Reading a Binding Site on a Paenibacillus Lipoprotein, Mutant by Mutant

The target is a lipoprotein from Paenibacillus, possibly only one domain of it. Bacterial lipoproteins are typically held to the cell membrane by a lipid anchor. The binder is an 85-residue minibinder. The structures here are computed, and so is every verdict on binding, which comes from scoring the predicted interfaces; nothing was measured.

Target sequence: MKWTAIVLILLIVLTGCTKEKDYYGGIKKDQMTDITNDPKLEYLHEFKGHTDNWGAVIYFYKSKESEKVNTRTYLVYNGKEPLQTGEITAQYMVDGDVGGDGAFGGIAATKPHEKRIFSFILGAASTSPNSDSKVQVLVQQRNNSESIDLQMD

Starting binder sequence: QDDLIQFIVFEFARASKEERRQMKKILFNKLAKMKDPDSPEYQILSQALRQMVKAGDKGKSGFSEEQYEKLKKKYGPEFEEIMKQ

The two are predicted to dock like this:
């Protein structure tokens, strides 16, 4: 009796320790096939980071034929509390250049789990980022605000 | 408080390209460090930053020179304090 309870507790702890939480809603770079299949693509960089409540992923990509740095942004809500209704806004900063004013209008309070991933068109970046770039996202909804540091990888 | 936001955005529209870049950076950094998004200060800076980013390089003010000088007299010191790092 005592040994079976100890073994069961140990198994639960070990199982819990081996799993890493996915903060990014399963979003991965290799899913961006509309971007990666472009033969004129110069680069596609993935920056991501998270807090307890939010994961953020920004793709920066550029065609060989253009100086325009395109962005694709995903915000993933991972908080324990139900996501509040209302507009979700985001801005980003790349090496001191603030860009993007994404707004995702009113999330109905009907089904919080239905909409945890928010895709934004945040406009073109003014700076081409690299692995040394400092990238931050400011996420705001009503009474919640979080700054997220992103890393390239 | 709408008048302060409008003054900040008006100063942004009058600024050079590099000054506009620095203004956005300053507001972003202040907001990233603040802990109370319900505070009046946070709300003012957040709305100002959103309007500044949306405006980009556009921006003539509808204020006359007289109206601008009145707002500058009233809000100029607070604006200068906001733009300190």
């Amino acid at each position: 009796m005592k040994w079976t309870a100890i073994v069961l507790i140990l198994l639960i702890v070990l199982t819990g320790c081996t799993k890493e939480k996915d903060y990014y809603g399963g979003i991965k770079k290799d899913q961006m096939t509309d971007i990666t299949n472009d033969p004129k693509l110069e680069y596609l960089h993935e920056f991501k980071g998270h807090t307890d409540n939010w994961g953020a992923v920004i793709y920066f990509y550029k065609s060989k034929e253009s100086e325009k740095v395109n962005t694709r942004t995903y915000l993933v809500y991972n908080g324990k509390e139900p996501l509040q209704t209302g507009e979700i806004t985001a801005q980003y900063m790349v090496d001191g250049d603030v860009g993007g004013d994404g707004a995702f209008g009113g999330i109905a309070a009907t089904k919080p789990h239905e909409k945890r991933i928010f895709s934004f068109i945040l406009g073109a970046a003014s700076t081409s980022p690299n692995s040394d770039s400092k990238v931050q996202v400011l996420v705001q909804q009503r009474n919640n605000s979080e700054s997220i540091d992103l890393q390239m990888d | 408080q709408d008048d302060l936001i409008q003054f900040i955005v008006f100063e942004f529209a009058r600024a050079s390209k590099e000054e506009r870049r620095q203004m956005k950076k300053i507001l972003f950094n202040k907001l990233a460090k603040m802990k109370d998004p319900d505070s009046p200060e946070y709300q003012i800076l957040s709305q100002a930053l959103r309007q500044m980013v949306k405006a980009g390089d556009k921006g003539k003010s509808g204020f006359s020179e007289e109206q601008y000088e009145k707002l500058k007299k009233k809000y100029g010191p607070e604006f200068e304090e906001i733009m300190k790092q």

The site is a patch of strands with loops at its edges. Its greasy part includes the target's Met93, Val98 and Leu138. Around that sit acidic residues, Asp95, Asp97 and Asp101, and a polar stretch with Gln140, Asn143, Asn144 and Ser145. The binder covers it with two helices and the loop between them. In the starting model, Phe28 on helix 2 lies over the greasy part, Arg21 and Arg50 face acids, and Tyr42 on helix 3 meets the polar stretch.

Each mutant below is compared with the parent sequence, meaning the best design so far.

1. The sequence containing arginine in place of Lys25 and proline in place of Phe28 is predicted to bind the target far more loosely. Both positions are on helix 2. In the parent, Lys25 rests on the target's Gly96, while Phe28 touches six residues: Gln91, Tyr92, Met93, Val98, Gln136 and Leu138. The mutant's model settles on no reliable placement, so its new contacts can't be read. Proline fits poorly inside a helix and lacks phenylalanine's broad ring, which may explain much of the fall. The parent stays.

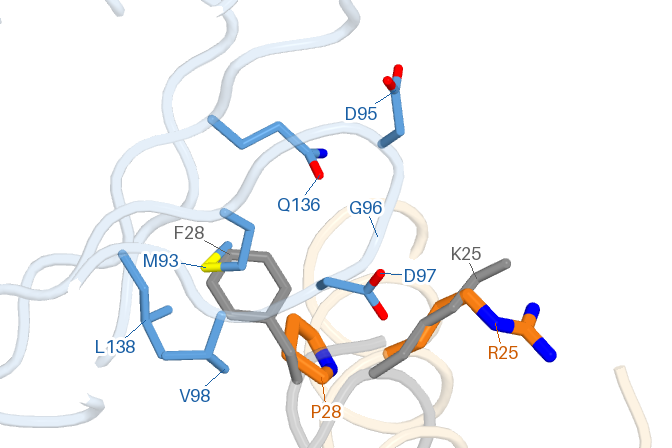
Arginine at 25 and proline at 28 (orange) over the old lysine and phenylalanine (gray), near the target's Met93, Gly96, Val98 and Leu138 (blue). Each close-up shows one of several predicted models, with close polar atoms joined by dashes; a bond that most other predictions lack is treated as absent in the text.

2. When leucine in place of Lys24 and arginine in place of Val53 are introduced into the parent sequence, predicted binding to the target declines sharply. Lys24, on helix 2, hydrogen-bonds to the backbone of the target's Val98 and lies against that residue. Val53, on helix 3, sits against the target's Gly100 and Asp101. Again the model gives no trustworthy pose. Leucine can't make the lysine's hydrogen bond, a plausible part of the loss, but the two changes aren't separated. The parent stays.

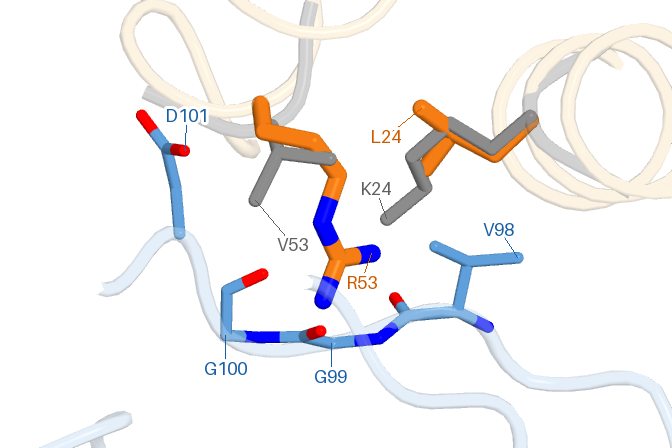
Leucine at 24 and arginine at 53, laid onto the parent's pose, near the target's Val98, Gly100 and Asp101.

3. Here is the call for alanine in place of Arg21 and valine in place of Leu31: predicted binding is down. Arg21, on helix 2, forms a salt bridge with the target's Asp97 and hydrogen-bonds to the backbone of Asp95. Alanine keeps no lasting contact there. Valine at 31 still touches the target's Leu138, as leucine did. Losing a positive charge opposite an acid probably hurts, though contacts from Pro37 and Ser46 to the target also disappear. The parent stays.

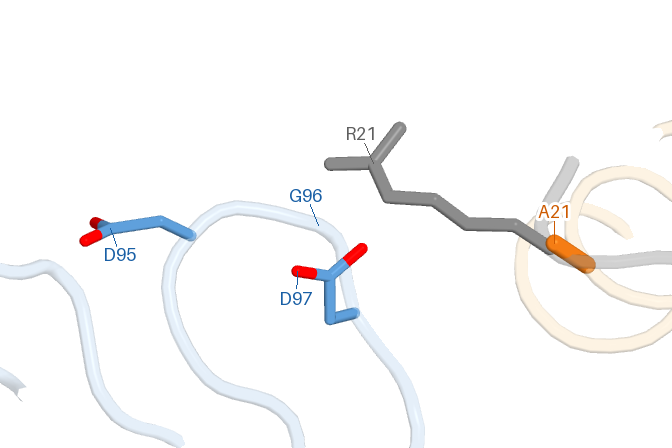
Alanine in place of Arg21, near the target's Asp95, Gly96 and Asp97.

4. It is the variant with tyrosine in place of Phe28 and phenylalanine in place of Leu31 whose binding is assessed here, and that binding is predicted to be far weaker than the parent's. Phe28 is the binder's broadest greasy contact, and Leu31, one turn along helix 2, touches the target's Leu138. No dependable pose emerges. Tyrosine's added hydroxyl may sit badly in a greasy spot, but the bulkier residue at 31 could matter as much. The parent stays.

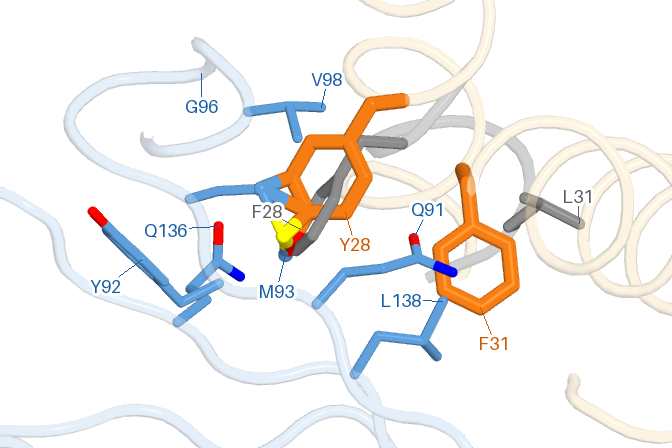
Tyrosine at 28 and phenylalanine at 31, near the target's Tyr92, Met93, Val98 and Leu138.

5. My guess, from the model, is that lysine in place of Leu31 and isoleucine in place of Val53 weakens binding. Lysine at 31 still lies against the target's Leu138 and adds a hydrogen bond to Gln91. Isoleucine at 53 touches the target's Val98 and Asp101, where valine touched Gly100 and Asp101. These contacts look no poorer than before, so they don't explain the drop. The parent stays.

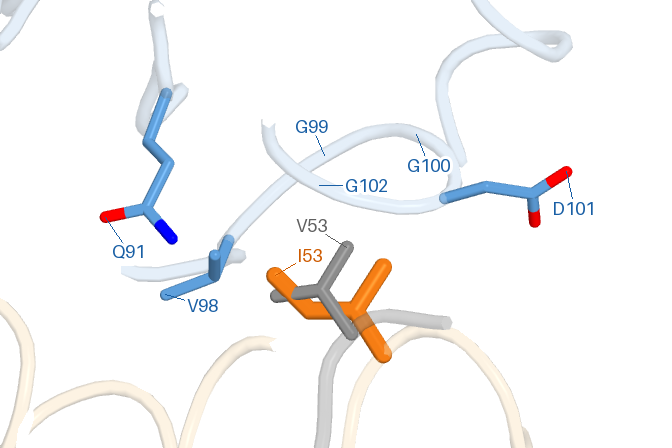
Isoleucine in place of Val53, near the target's Val98, Gly100 and Asp101.

6. The sequence containing isoleucine in place of Lys24 and phenylalanine in place of Tyr42 is predicted to bind the target much more loosely. Lys24 hydrogen-bonds to the backbone of the target's Val98. Tyr42, on helix 3, touches the target's Gln140 and Ser145 and hydrogen-bonds to both. The mutant has no pose worth reading. Both replacements remove a polar group that was bonding to the target, which may be the shared problem. The parent stays.

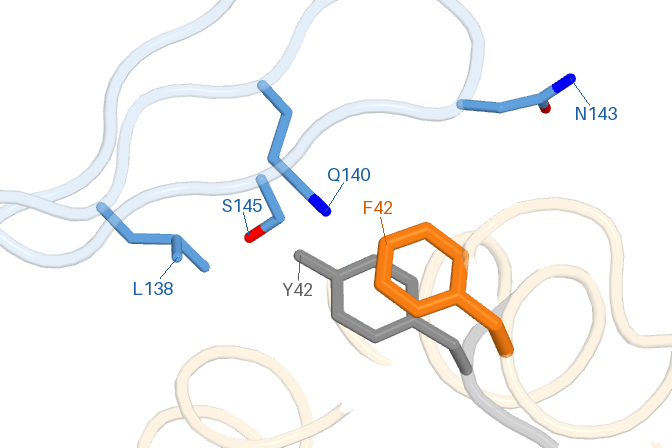
Phenylalanine in place of Tyr42, near the target's Gln140, Asn143 and Ser145.

7. When leucine in place of Lys25 and isoleucine in place of Leu49 enter the parent sequence, predicted binding declines sharply. Lys25 rests on the target's Gly96, and Leu49, on helix 3, only grazes Gln91 and Val98. The model finds no reliable placement. Leucine gives up lysine's charge in a neighborhood with acidic residues, a possible cost, but such modest starting contacts don't account for so large a fall. The parent stays.

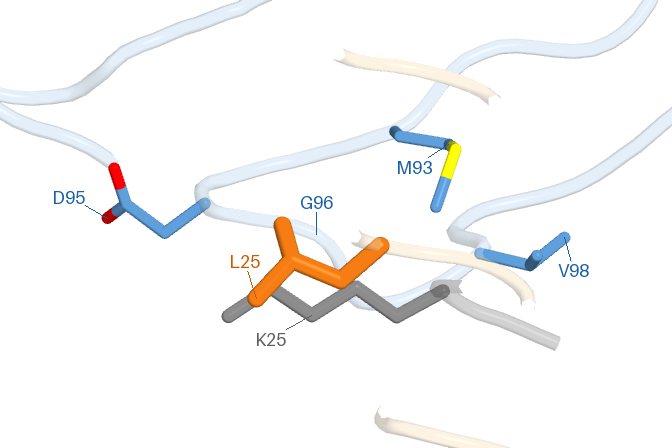
Leucine in place of Lys25, near the target's Met93, Asp95, Gly96 and Val98.

8. Here is the call for leucine in place of Asn29 and glutamine in place of Ser46: predicted binding is up. Asn29, on helix 2, only brushed the target's Met93 and Gln136; leucine sits firmly against Met93. On helix 3, Ser46 hydrogen-bonded to the target's Gln140, and the longer glutamine reaches both Gln140 and Thr89. A greasy match and an extra hydrogen bond both plausibly help, in unknown shares. Leu29 and Gln46 carry forward in the new parent.

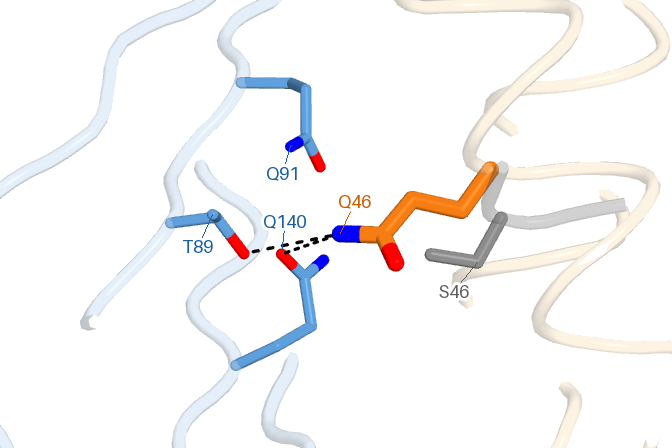
Glutamine in place of Ser46, near the target's Thr89, Gln91 and Gln140.

9. It is the variant with threonine in place of Pro37 and proline in place of Arg50 that is assessed here, and its binding is predicted to be weaker than the parent's. Pro37, in the loop between the helices, lies against the target's Asn143, Asn144 and Ser145; threonine instead hydrogen-bonds to the backbone of Asn143. On helix 3, Arg50 loses its salt bridge with the target's Asp101, and proline merely grazes Gln91 and Gln140. The missing charge pair is a likely contributor. The parent stays.

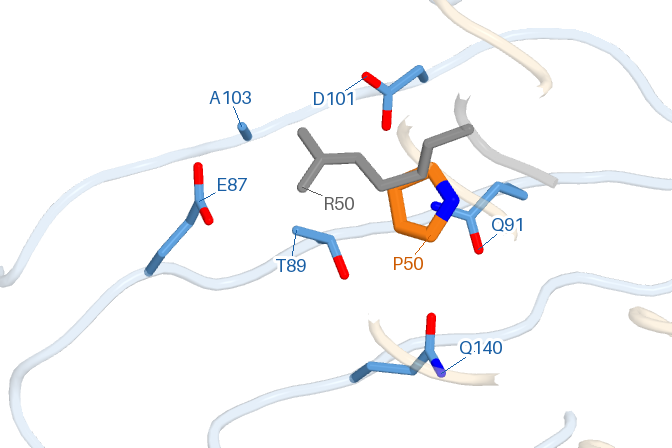
Proline in place of Arg50, near the target's Thr89, Gln91, Asp101 and Gln140.

10. My guess, again from the model, is that histidine in place of Arg50 and isoleucine in place of Val53 strengthens binding. Histidine still touches the target's Asp101, with a hydrogen bond where arginine had a salt bridge. Isoleucine keeps valine's contacts with Gly100 and Asp101 and adds Val98, as its extra bulk would allow. Elsewhere, Ala32 now meets the target's Leu138 and the backbone of Met34 bonds to Ser145, while Tyr42 drops its bond to Ser145. His50 and Ile53 carry forward, though neither can claim the gain alone.

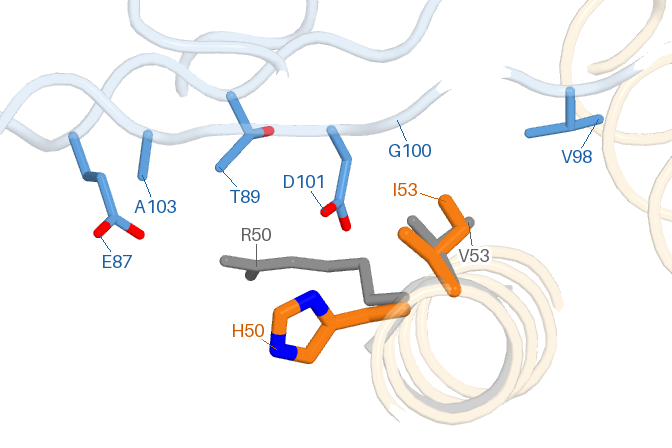
Histidine at 50 and isoleucine at 53, near the target's Val98, Gly100 and Asp101.

11. The sequence containing serine in place of Leu29 and arginine in place of Tyr42 is predicted to bind the target far more loosely. Serine holds no lasting contact, so the cover over the target's Met93 is gone. Arginine at 42 leaves Gln140 for Asn143, Asn144 and Ser145, with a hydrogen bond to the backbone of Asn143. Serine is probably too small and polar to replace leucine here, but arginine's share is unknown. The parent stays.

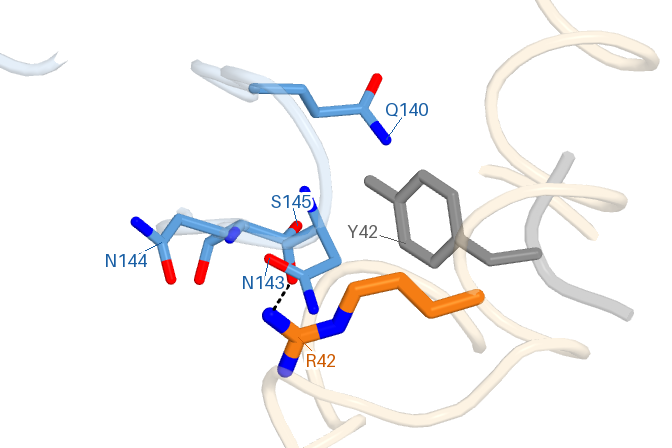
Arginine in place of Tyr42, near the target's Gln140, Asn143, Asn144 and Ser145.

12. When tyrosine in place of Phe28 and tyrosine in place of His50 are introduced into the parent sequence, predicted binding declines sharply. Tyr28 keeps the target's Met93 and Leu138 and hydrogen-bonds to Gln136 and Ser147, but loses Gln91, Tyr92 and Val98. Tyr50 leaves Asp101 for a group including Glu87, Thr89 and Gln140. The whole binder sits differently, so the contacts aren't a like-for-like comparison. Still, tyrosine's polar hydroxyl may disturb the greasy fit at 28. The parent stays.

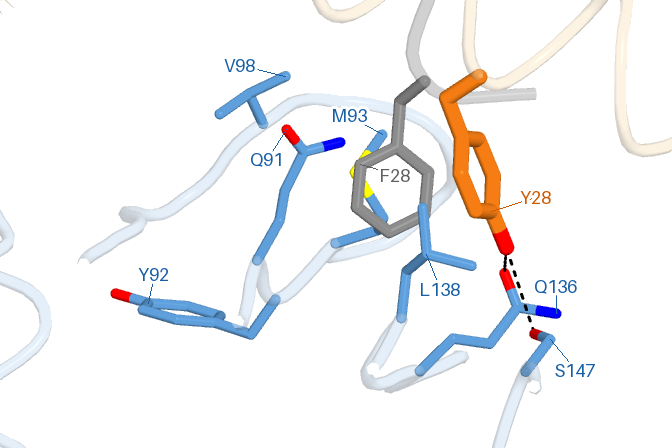
Tyrosine in place of Phe28, near the target's Met93, Val98, Gln136, Leu138 and Ser147.

13. Here is the call for serine in place of Ala32 and alanine in place of Tyr42: predicted binding is far down. Ala32, near the end of helix 2, touches the target's Leu138, which serine only grazes. Tyr42 contacts Gln140 and Ser145 and hydrogen-bonds to Gln140; alanine keeps none of this. Alanine is simply too small to fill the tyrosine's place, a likely part of the loss. The parent stays.

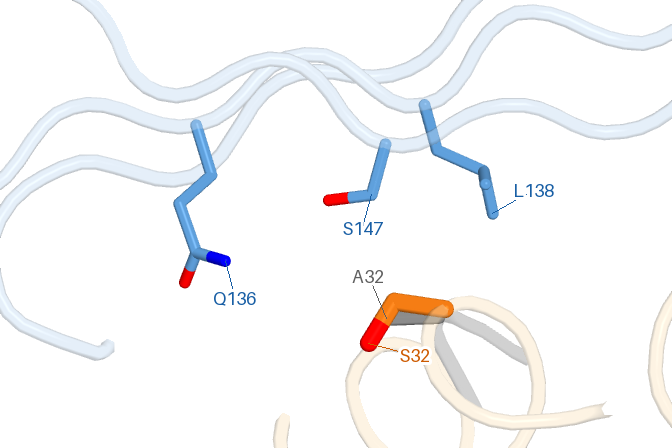
Serine in place of Ala32, near the target's Gln136, Leu138 and Ser147.

14. It is the variant with glutamine in place of Lys24 and proline in place of Phe28 whose binding is assessed here, and that binding is predicted to be far weaker than the parent's. Lys24 now lies against the target's Val98, and Phe28 still covers its six residues. No dependable pose comes back. A helix-disrupting proline replacing a large aromatic ring is a reasonable suspect, though glutamine's effect can't be separated. The parent stays.

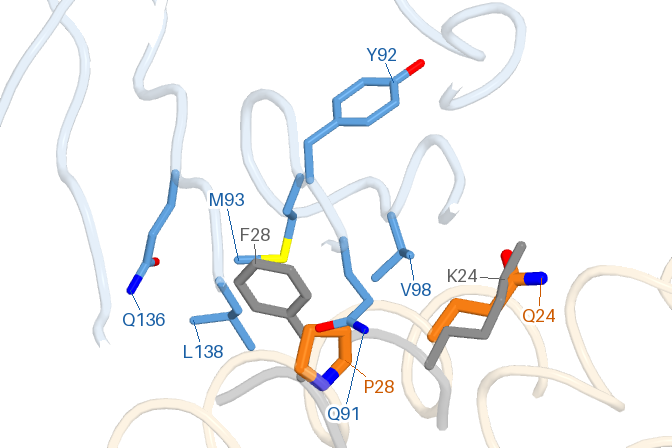
Glutamine at 24 and proline at 28, laid onto the parent's pose, near the target's Met93, Val98 and Leu138.

15. My guess, following the model, is that proline in place of Phe28 and glutamate in place of Lys35 greatly weakens binding. Lys35, in the loop, only skims the target's Asn143 and Ser145, whereas Phe28 is central. The model can't place this mutant reliably either. The lost aromatic contact seems the likelier cause, but the charge reversal at 35 remains untested by itself. The parent stays.

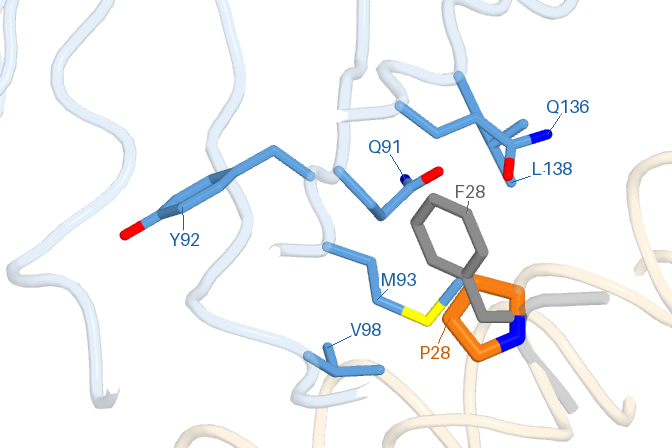
Proline in place of Phe28, laid onto the parent's pose, near the target's Tyr92, Met93, Val98 and Leu138.

16. The sequence containing threonine in place of Asp38 and methionine in place of Tyr42 is predicted to bind the target more loosely. Asp38, in the loop, sits against the target's Asn143; threonine only skims it and Arg142. Methionine still covers Gln140 and Ser145 but can't make tyrosine's hydrogen bond to Gln140, which may explain part of the drop. The parent stays.

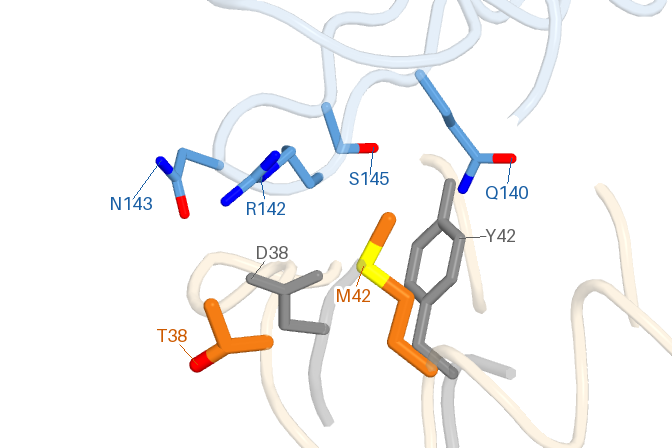
Threonine at 38 and methionine at 42, near the target's Gln140, Arg142, Asn143 and Ser145.

17. When proline in place of Ala32 and threonine in place of Pro37 are introduced into the parent sequence, predicted binding declines sharply. Proline at 32 still touches the target's Leu138 and adds Ser147. Pro37 had lain against Gln140, Asn143, Asn144 and Ser145; threonine just skims Asn143 and Asn144. That thinner loop contact may contribute, alongside the lost bond between Met34's backbone and the target's Ser145. The parent stays.

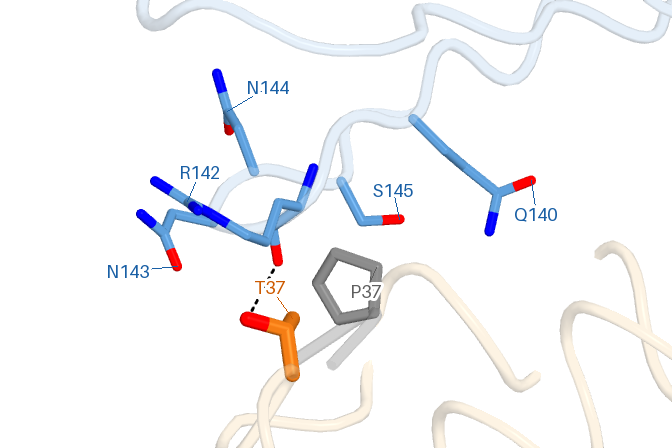
Threonine in place of Pro37, near the target's Gln140, Asn143, Asn144 and Ser145.

18. Here is the call for arginine in place of Leu31 and threonine in place of Leu49: predicted binding is far down. Arginine hydrogen-bonds to the target's Gln91 and lies against Leu138, more than leucine managed. Threonine at 49 grazes Gln91 and Val98, just as leucine did. The contacts at the changed positions don't explain the fall; those lost from Ala32, Met34 and Asp38 are only a hint. The parent stays.

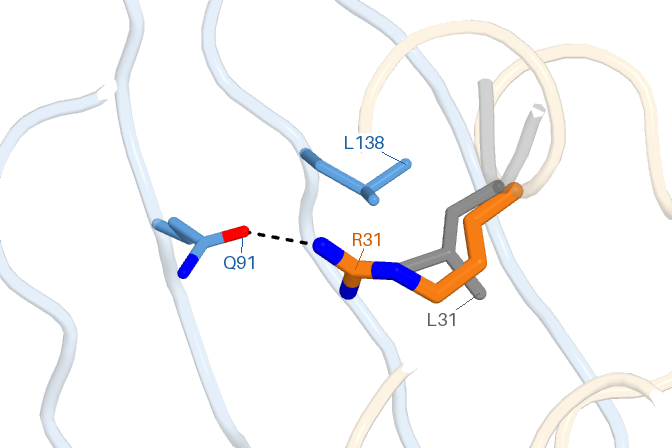
Arginine in place of Leu31, near the target's Gln91 and Leu138.

The best design is therefore the mutant from the tenth paragraph. It carries four changes from the start, Leu29, Gln46, His50 and Ile53, and its predicted binding is far stronger than the starting design's.

Final binder sequence: QDDLIQFIVFEFARASKEERRQMKKILFLKLAKMKDPDSPEYQILQQALHQMIKAGDKGKSGFSEEQYEKLKKKYGPEFEEIMKQ

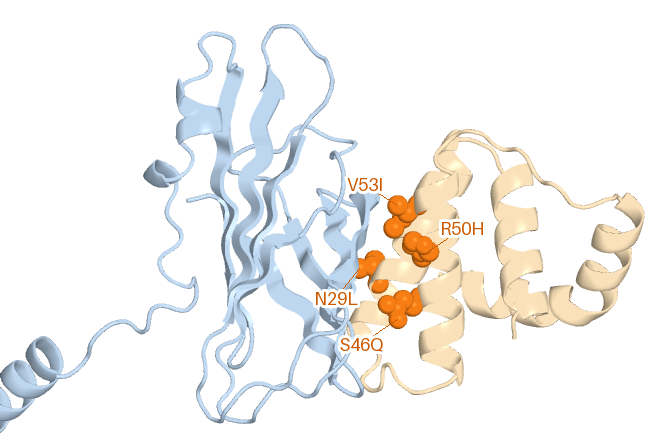
The whole final complex, with the target in pale blue, the binder in pale orange and the four changed side chains as orange spheres.

What does this target want from a binder? The predictions favor a large, purely greasy aromatic at 28, over the target's Met93, Val98 and Leu138. Proline and tyrosine there always came with large losses, though always beside a second change. Leucine at 29 suits Met93, and leucine at 31 is best left alone, since valine, phenylalanine, lysine and arginine all appeared in weaker mutants.

Near the acids, the predictions favor keeping Arg21 opposite Asp97, and at 50 a side chain that can pair with Asp101, such as arginine or histidine. Isoleucine at 53 appeared in one weaker mutant and one stronger one, so its value depends on its company. Lysine at 24 looks worth keeping: leucine, isoleucine and glutamine all accompanied large drops.

Along the polar edge, tyrosine at 42 combines size with a hydrogen bond, and none of its four replacements fared well. Glutamine at 46 can reach both Thr89 and Gln140, and proline at 37 fits the loop better than threonine. The things to avoid are proline within the helices, small side chains where broad contact is needed, and the assumption that one new hydrogen bond will pay for a disturbed fit. Because every mutant paired two changes, these remain leanings, and single changes would test them best.